# Side-chain swaps in a minibinder against a DUF2642 protein

The target was a DUF2642 domain-containing protein from a candidate division NC10 bacterium.

Target sequence: MKDAVSRFVGQKVIIHLAANWAVIGTVAGVAGDTAEVRDEAGVSTFVNLDRIITIEPYRVQAGTGHYI

Starting binder sequence: GITAKVELLYDNRLLITFRSDNEPPITFLFDESSNEDVSFDKENGILTGTADMPDDDGTLTVRFSPDGDNTLAEIIAVDEDGNTETFTLTLRKQ

A model of the two together, with the target as the first chain:
């Protein structure tokens, strides 16, 4: 998993963590057992590599909705 | 305030992201191949997804339903002891 995540450094990804939980952001780096994932607001989520089920490029269809 | 974002992946998985100001967002991934975790009531327009809580033994349910011209979002957290907390939002499409 460490090698796989390291290939995405600098790229926006979807990281699948649990059955229905994910993290979206740009992989800022990998250190030890942890990946730093930074969102568009600059907020970082630190993800334990052992919790990652899959990592994939962020690709969404046009026409997705935003709500307030 | 709280915002919600709904995104559809090219393989019809759903991403639902809730964001509160200056906090890490919470993103749920729903896979339609897992019918137990996602349901859609076409007659009433109700979309429901259930996920395990991160770092925890509880569950989280997110339900989207029509509310006039708006959408009602309910976030229902159930801990391992069965204690329930419900967060309700009225969402306007942007």
């Amino acid at each position: 998993m460490k090698d796989a995540v390291s290939r995405f450094v600098g790229q926006k990804v979807i990281i699948h963590l649990a059955a229905n939980w994910a993290v979206i952001g740009t992989v800022a780096g990998v250190a030890g057992d942890t990946a730093e994932v930074r969102d568009e607001a600059g907020v970082s989520t630190f993800v334990n590599l052992d919790r990652i089920i899959t990592i994939e490029p962020y690709r969404v269809q046009a026409g997705t909705g935003h709500y307030i | 305030g709280i915002t919600a974002k709904v995104e559809l992946l090219y393989d019809n998985r759903l991403l639902i992201t809730f964001r509160s100001d200056n906090e890490p967002p919470i993103t749920f991934l729903f896979d339609e191949s897992s019918n137990e975790d996602v349901s859609f009531d076409k007659e009433n327009g109700i979309l429901t997804g259930t996920a395990d809580m991160p770092d925890d033994d509880g569950t989280l349910t997110v339900r989207f339903s029509p509310d006039g011209d708006n959408t009602l979002a309910e976030i229902i957290a159930v801990d391992e002891d069965g204690n329930t907390e419900t967060f309700t939002l009225t969402l306007r499409k942007q």

All structures were computed, and every statement about binding rests on a predicted interface score, not a measurement.

## Trial 1

The starting binder, the first baseline, received leucine in place of Ile2, alanine in place of Arg13 and aspartate in place of Pro25. Arg13 had formed a salt bridge with target Glu56, while Ile2 and Pro25 grazed target Ile68 and Asp39, respectively.

Predicted binding was weaker, and no reliable bound arrangement emerged. Losing the salt bridge and placing a carboxylate near target Asp39 may both have contributed.

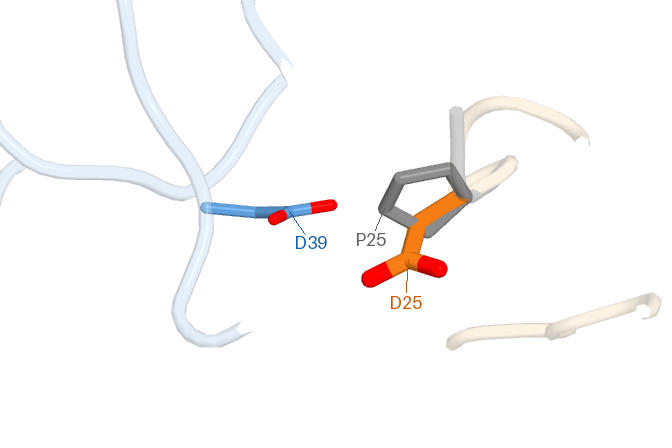
Aspartate (orange) in place of binder Pro25 (gray), with target Asp39 (blue). Dashes in these pictures mark polar contacts in a single prediction; the text counts only contacts that most of the models share.

## Trial 2

This trial put phenylalanine in place of Leu8, alanine in place of Leu29 and leucine in place of Thr71, all on binder strands. Leu8 had contacted target Gln61, Leu29 met target His16 and Asn20, and Thr71 brushed target Tyr67.

The modelled interface improved, and this design became the baseline. Phe8 and Leu71 both packed against target Tyr67, suggesting better burial of its ring. Binder Val6 switched its backbone hydrogen bond from target Gly65 to Tyr67, while Phe8 bonded to Gly65. Ala29 kept its backbone bonds to target Asn20 but lost His16.

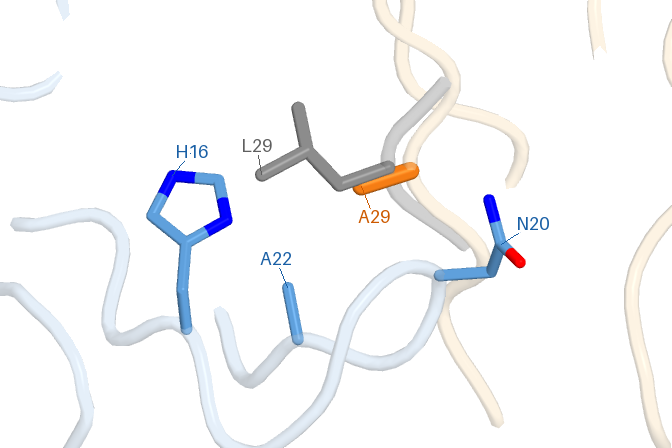
Alanine in place of binder Leu29, with target His16, Asn20 and Ala22.

## Trial 3

The binder took leucine in place of Phe8, threonine in place of Leu71 and arginine in place of Lys93. Each old residue had rested against target Tyr67.

The variant was inferior by the score. Arg93 hydrogen-bonded to target Tyr67, but Leu8 and Thr71 scarcely engaged the ring, and the binder's first strand returned to its original backbone pairing. The lost packing was the likely cause.

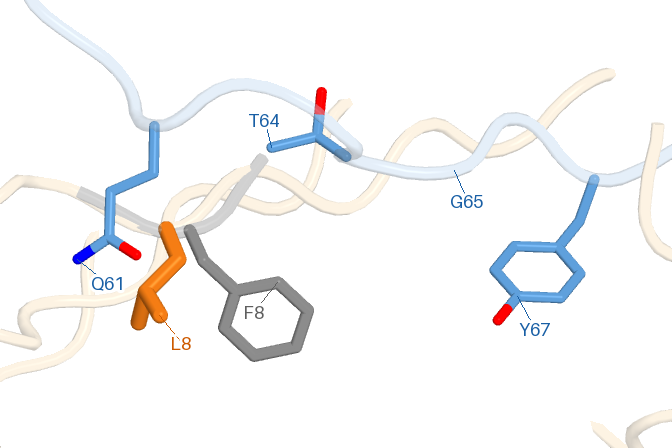
Leucine in place of binder Phe8, with target Gln61, Gly65 and Tyr67.

## Trial 4

The swaps were serine in place of Phe8, methionine in place of Leu9 and glycine in place of Pro54. On the target, Phe8 had packed against Tyr67, Leu9 against Ile14 and Val60, and Pro54 against Trp21.

The modelled interface deteriorated. Ser8 hydrogen-bonded to target Gln61 and Met9 retained Ile14, but their other packing disappeared, and Gly54 left Trp21. A polar bond apparently could not replace the hydrophobic contact.

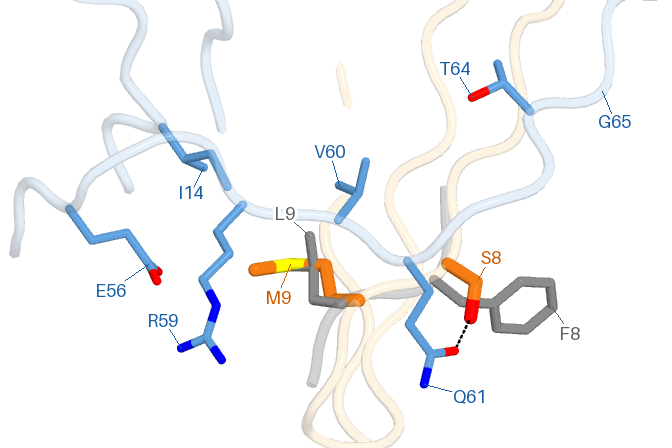
Methionine in place of binder Leu9 and serine in place of Phe8, with target Ile14, Val60 and Gln61.

## Trial 5

Next came glutamine in place of Thr27, glutamate in place of Pro54 and serine in place of Gln94. Thr27 had lain against target Ala22 and Ile24, Pro54 against Trp21, and Gln94 along His66 to Ile68.

The combination was predicted to be deleterious. Gln27 gained a hydrogen bond to the target Ile24 backbone and Glu54 a salt bridge to target Arg51. Each swapped position shed some packing, however, which may have outweighed these gains.

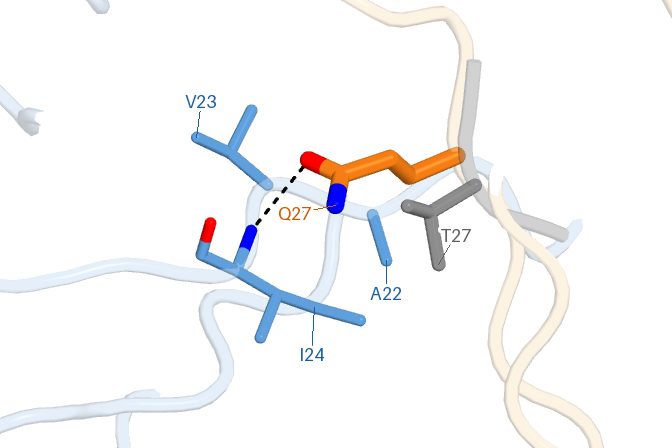
Glutamine in place of binder Thr27, with target Ala22, Val23 and Ile24.

## Trial 6

The binder received alanine in place of Val6, tyrosine in place of Phe30 and alanine in place of Leu71. The Val6 backbone and Leu71 side chain had engaged target Tyr67, while Phe30 skimmed target Asn20.

Predicted binding weakened. Both alanines still engaged target Tyr67, and Tyr30 found no lasting partner. The smaller side chains may have buried less surface or supported the binder's strands less well.

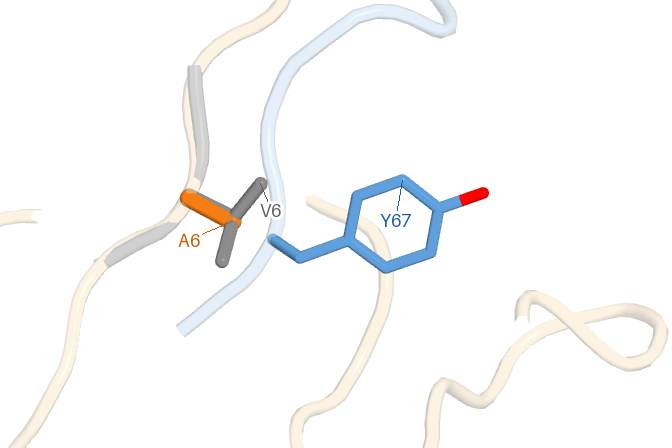
Alanine in place of binder Val6, with target Tyr67.

## Trial 7

This variant carried tyrosine in place of Lys5, serine in place of Tyr10 and methionine in place of Arg92. Lys5 had touched target His66 and Ile68, Tyr10 spanned target Arg59 to Gln61, and Arg92 paired with the Ile68 backbone.

By the score, it was inferior. Tyr5 and Met92 preserved their predecessors' contacts, but Ser10 reached only target Gln61. Loss of the broad aromatic ring was a plausible explanation.

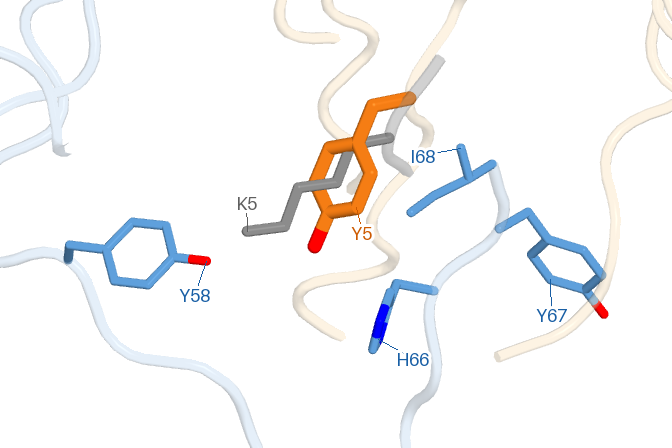
Tyrosine in place of binder Lys5, with target Tyr58, His66 and Ile68.

## Trial 8

The swaps were glutamine in place of Glu7, leucine in place of Tyr10 and tryptophan in place of Arg92. Glu7 had hydrogen-bonded to target Tyr58 and touched Val60 and His66. Tyr10 had covered target Arg59 to Gln61, and Arg92 paired with Ile68.

The modelled interface deteriorated. Gln7 and Trp92 kept the hydrogen bonds, but neither Gln7 nor Leu10 reached target Val60, and Leu10 also lost Arg59. Hydrophobicity alone seemed insufficient at position 10.

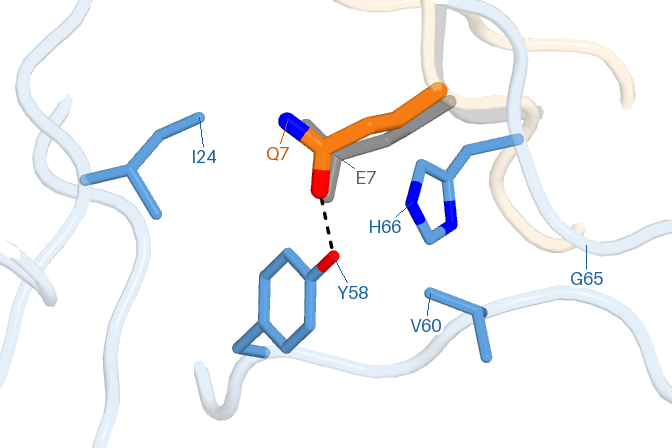
Glutamine in place of binder Glu7, with target Tyr58, Val60 and His66.

## Trial 9

The binder's strands took threonine in place of Val6, glutamine in place of Thr27 and asparagine in place of Ala51. Val6 had paired with target Tyr67, Thr27 met target Ala22 and Ile24, and Ala51 touched Asn20.

Predicted binding was weaker. Gln27 and Asn51 added hydrogen bonds to target Ile24 and Asn20, but Gln27 lost its packing against Ala22, and binder Phe8 lost its bond to target Gln61. The new amides may not have repaid the cost of shedding water.

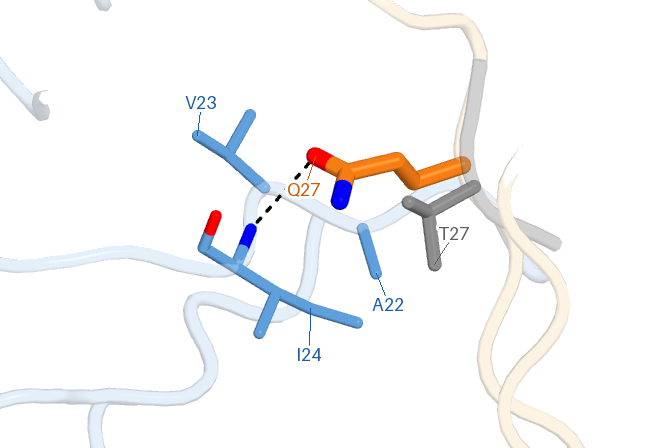
Glutamine in place of binder Thr27, with target Ala22 to Ile24.

## Trial 10

The binder's loops received aspartate in place of Asn35 and arginine in place of Lys93. Asn35 had no persistent target partner, whereas Lys93 bonded to the target Gly63 backbone and lay against Thr64 and Tyr67.

The pair was predicted to be beneficial and entered the baseline. Arg93 kept the packing and Asp35 stayed clear of the target, so the contacts did not explain the gain.

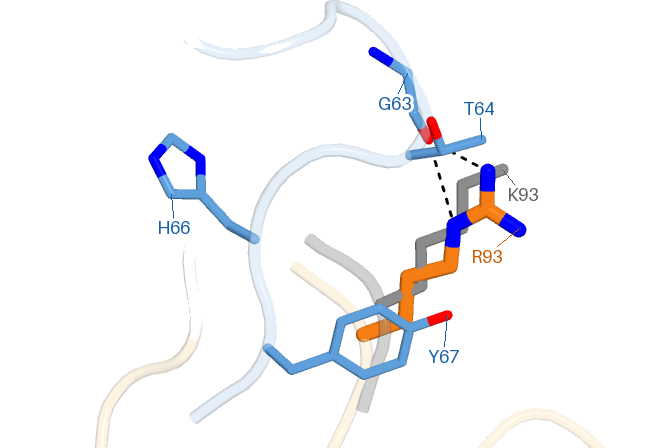
Arginine in place of binder Lys93, with target Gly63, Thr64 and Tyr67.

## Trial 11

This trial put lysine in place of Phe8, serine in place of Tyr10 and leucine in place of Ala29. Phe8 had packed against target Gly65 and Tyr67, Tyr10 against Arg59 to Gln61, and Ala29 against Asn20.

The result was inferior by the score. Leu29 reached target His16, but Lys8 held only Gln61, which Ser10 hardly touched. Removing both rings probably loosened the first strand's hold on the target's tail.

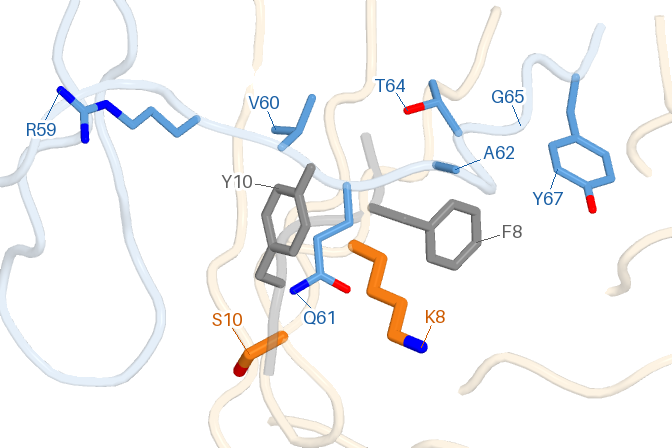
Lysine in place of binder Phe8 and serine in place of Tyr10, with target Arg59, Val60, Gln61 and Tyr67.

## Trial 12

The swaps were leucine in place of Ala29, glycine in place of Asp57 and threonine in place of Leu71. Ala29 had engaged target Asn20 and Leu71 target Tyr67, while Asp57 lacked a regular partner.

Binding was predicted to be weaker. Leu29 added contact with target His16, but Thr71 lost Tyr67, and binder Val6 shifted its backbone bond to target Gly65. Phe8 apparently needed help from position 71 to hold the tyrosine.

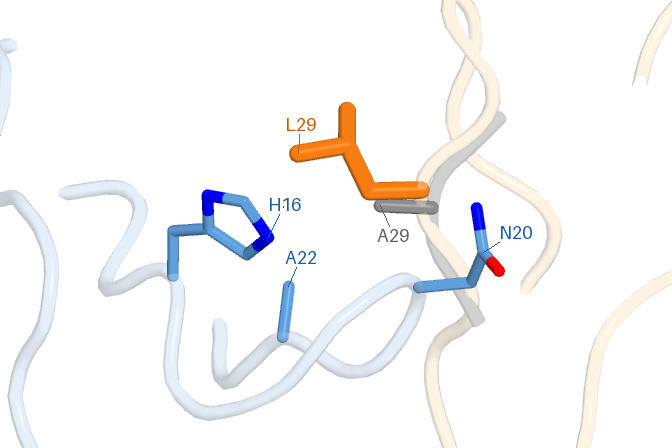
Leucine in place of binder Ala29, with target His16, Asn20 and Ala22.

## Trial 13

The binder took serine in place of Phe8, tyrosine in place of Arg13 and tryptophan in place of Leu71. Phe8 and Leu71 had packed against target Tyr67, and Arg13 paired with the charge of target Glu56.

The modelled interface deteriorated sharply, and the binder could not be placed reliably. Removing the salt bridge while reshaping the site for target Tyr67 may have disabled separate anchors at once.

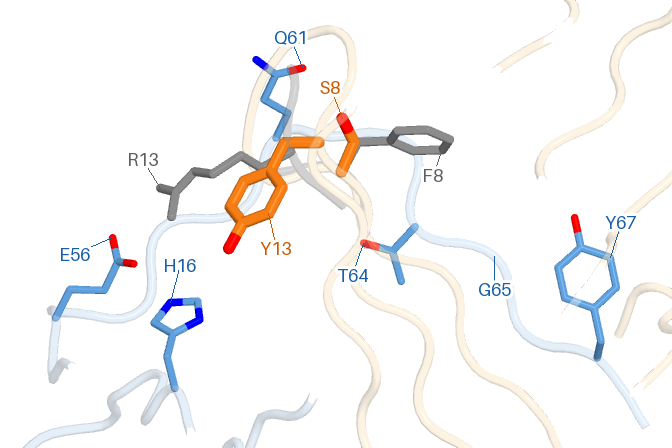
Serine in place of binder Phe8 and tyrosine in place of Arg13, with target Glu56, Gln61 and Tyr67.

## Trial 14

Next came isoleucine in place of Leu15, methionine in place of Pro54 and valine in place of Arg93. Leu15 had covered target Ile14 and Ile24, Pro54 target Trp21, and Arg93 target Thr64 and Tyr67.

Predicted binding was far weaker. Ile15 retained only target Ile24, Met54 left Trp21, and Val93 just grazed Tyr67. All the new residues were hydrophobic, so shape and reach probably mattered more than nonpolar character.

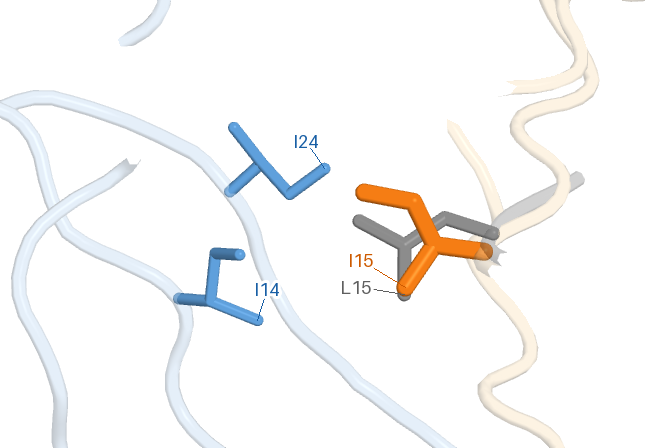
Isoleucine in place of binder Leu15, with target Ile14 and Ile24.

## Trial 15

This variant had aspartate in place of Gly45, on a strand, and tyrosine in place of Asp56, in a loop. Neither old residue had consistently touched the target.

The swaps were predicted to be neutral and were not kept. The new residues also stayed off the interface, which probably explained the result.

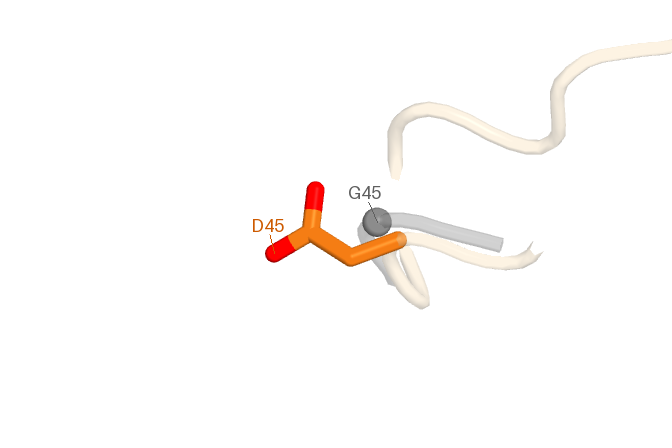
Aspartate in place of binder Gly45, with no target residue near enough to draw.

## Trial 16

The binder received tyrosine in place of Ala29, leucine in place of Glu32 and asparagine in place of Asp37. Ala29 and Asp37 had hydrogen-bonded to target Asn20, while Glu32 made no lasting contact.

Superior by the score, this design became the baseline. Tyr29 packed against target His16 and Asn20, Asn37 kept the hydrogen bond, and Leu32 remained off the interface. Either the added packing or the removal of negative charge could have helped.

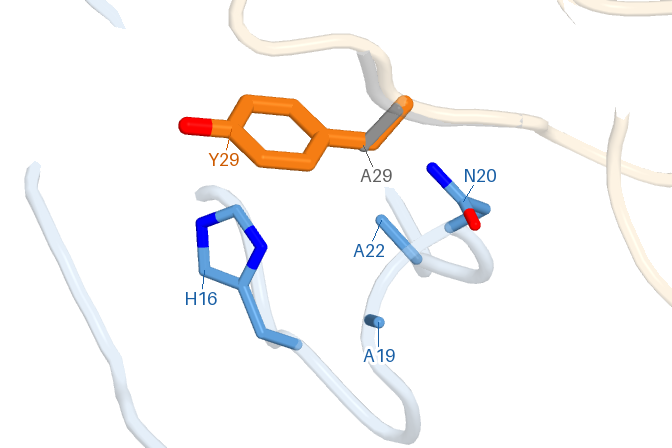
Tyrosine in place of binder Ala29, with target His16, Ala19 and Asn20.

## Trial 17

The swaps were alanine in place of Tyr29, which had covered target His16 and Asn20, and glycine in place of Asp57, which had no stable target contact.

Predicted binding was essentially unchanged, and the baseline stood. Ala29 lost the packing but kept its backbone bonds to target Asn20. The ring therefore seemed dispensable, suggesting that the previous gain owed more to positions 32 or 37.

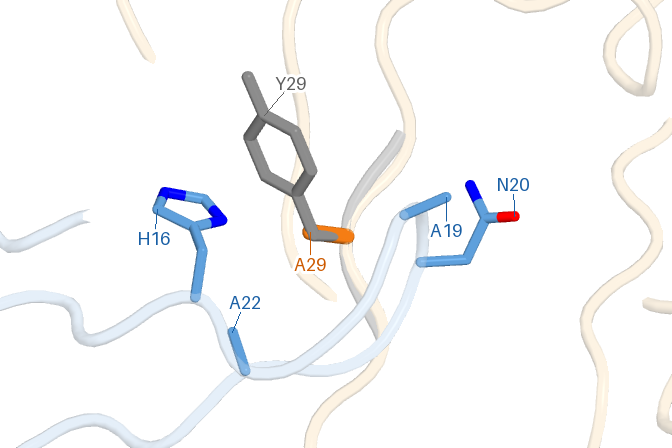
Alanine in place of binder Tyr29, with target His16, Ala19 and Asn20.

## Trial 18

This trial put histidine in place of Phe30 and proline in place of Ala51. Both old strand residues had rested against target Asn20.

The pair was predicted to be deleterious. Both contacts survived and His30 added a hydrogen bond to Asn20, so the contacts offered no explanation. Proline, lacking a backbone amide hydrogen, may have disturbed its strand.

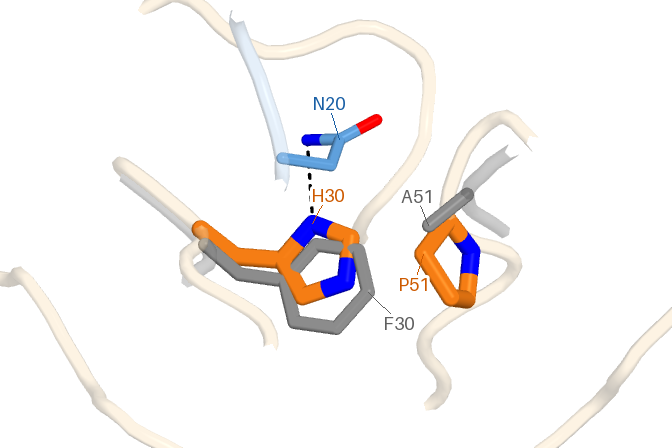
Histidine in place of binder Phe30 and proline in place of Ala51, with target Asn20.

## The resulting design

The best design came from trial 16 and differed from the start by carrying Phe8, Tyr29, Leu32, Asp35, Asn37, Leu71 and Arg93. It was far superior to the start by the score, and its interface was predicted with moderate confidence.

Final binder sequence: GITAKVEFLYDNRLLITFRSDNEPPITFYFDLSSDENVSFDKENGILTGTADMPDDDGTLTVRFSPDGDNLLAEIIAVDEDGNTETFTLTLRRQ

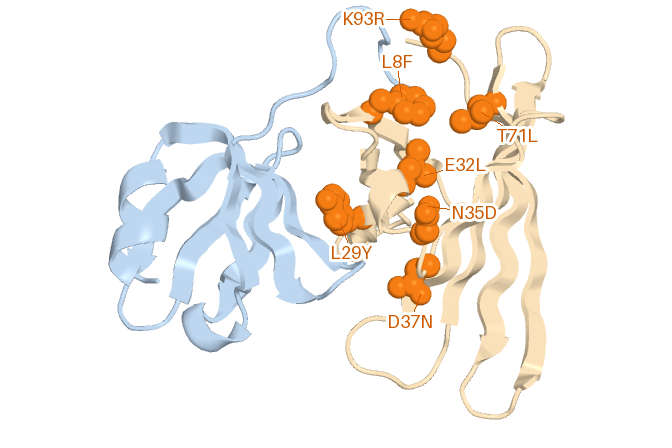
The final complex, with the target pale blue, the binder pale orange and side chains that differ from the start as orange spheres.

## What this target wants from a binder

Because swaps came in groups, individual preferences remained inferences. The predictions favored surrounding target Tyr67 with an aromatic ring at binder position 8, leucine at 71 and a long basic side chain at 93. Backbone bonds from binder Val6, Arg92 and Gln94 held the same tail, while the ring of Tyr10 covered target Arg59 to Gln61.

Elsewhere, the favored designs kept leucines at binder positions 9 and 15 against target Ile14, compact Thr27 against target Ala22 and Ile24, and Pro54 against target Trp21. Binder Arg13 supplied a positive charge for target Glu56. The salt bridges from binder Arg19 and Asp55 to target Asp39 and Arg51 went untested. Position 29 bonded to target Asn20 through its backbone and accepted either alanine or tyrosine.

The predictions disfavored combinations that removed the first strand's aromatic rings, replaced binder Arg13, Pro54 or Leu71, put proline at position 51, or traded close packing for extra polar bonds.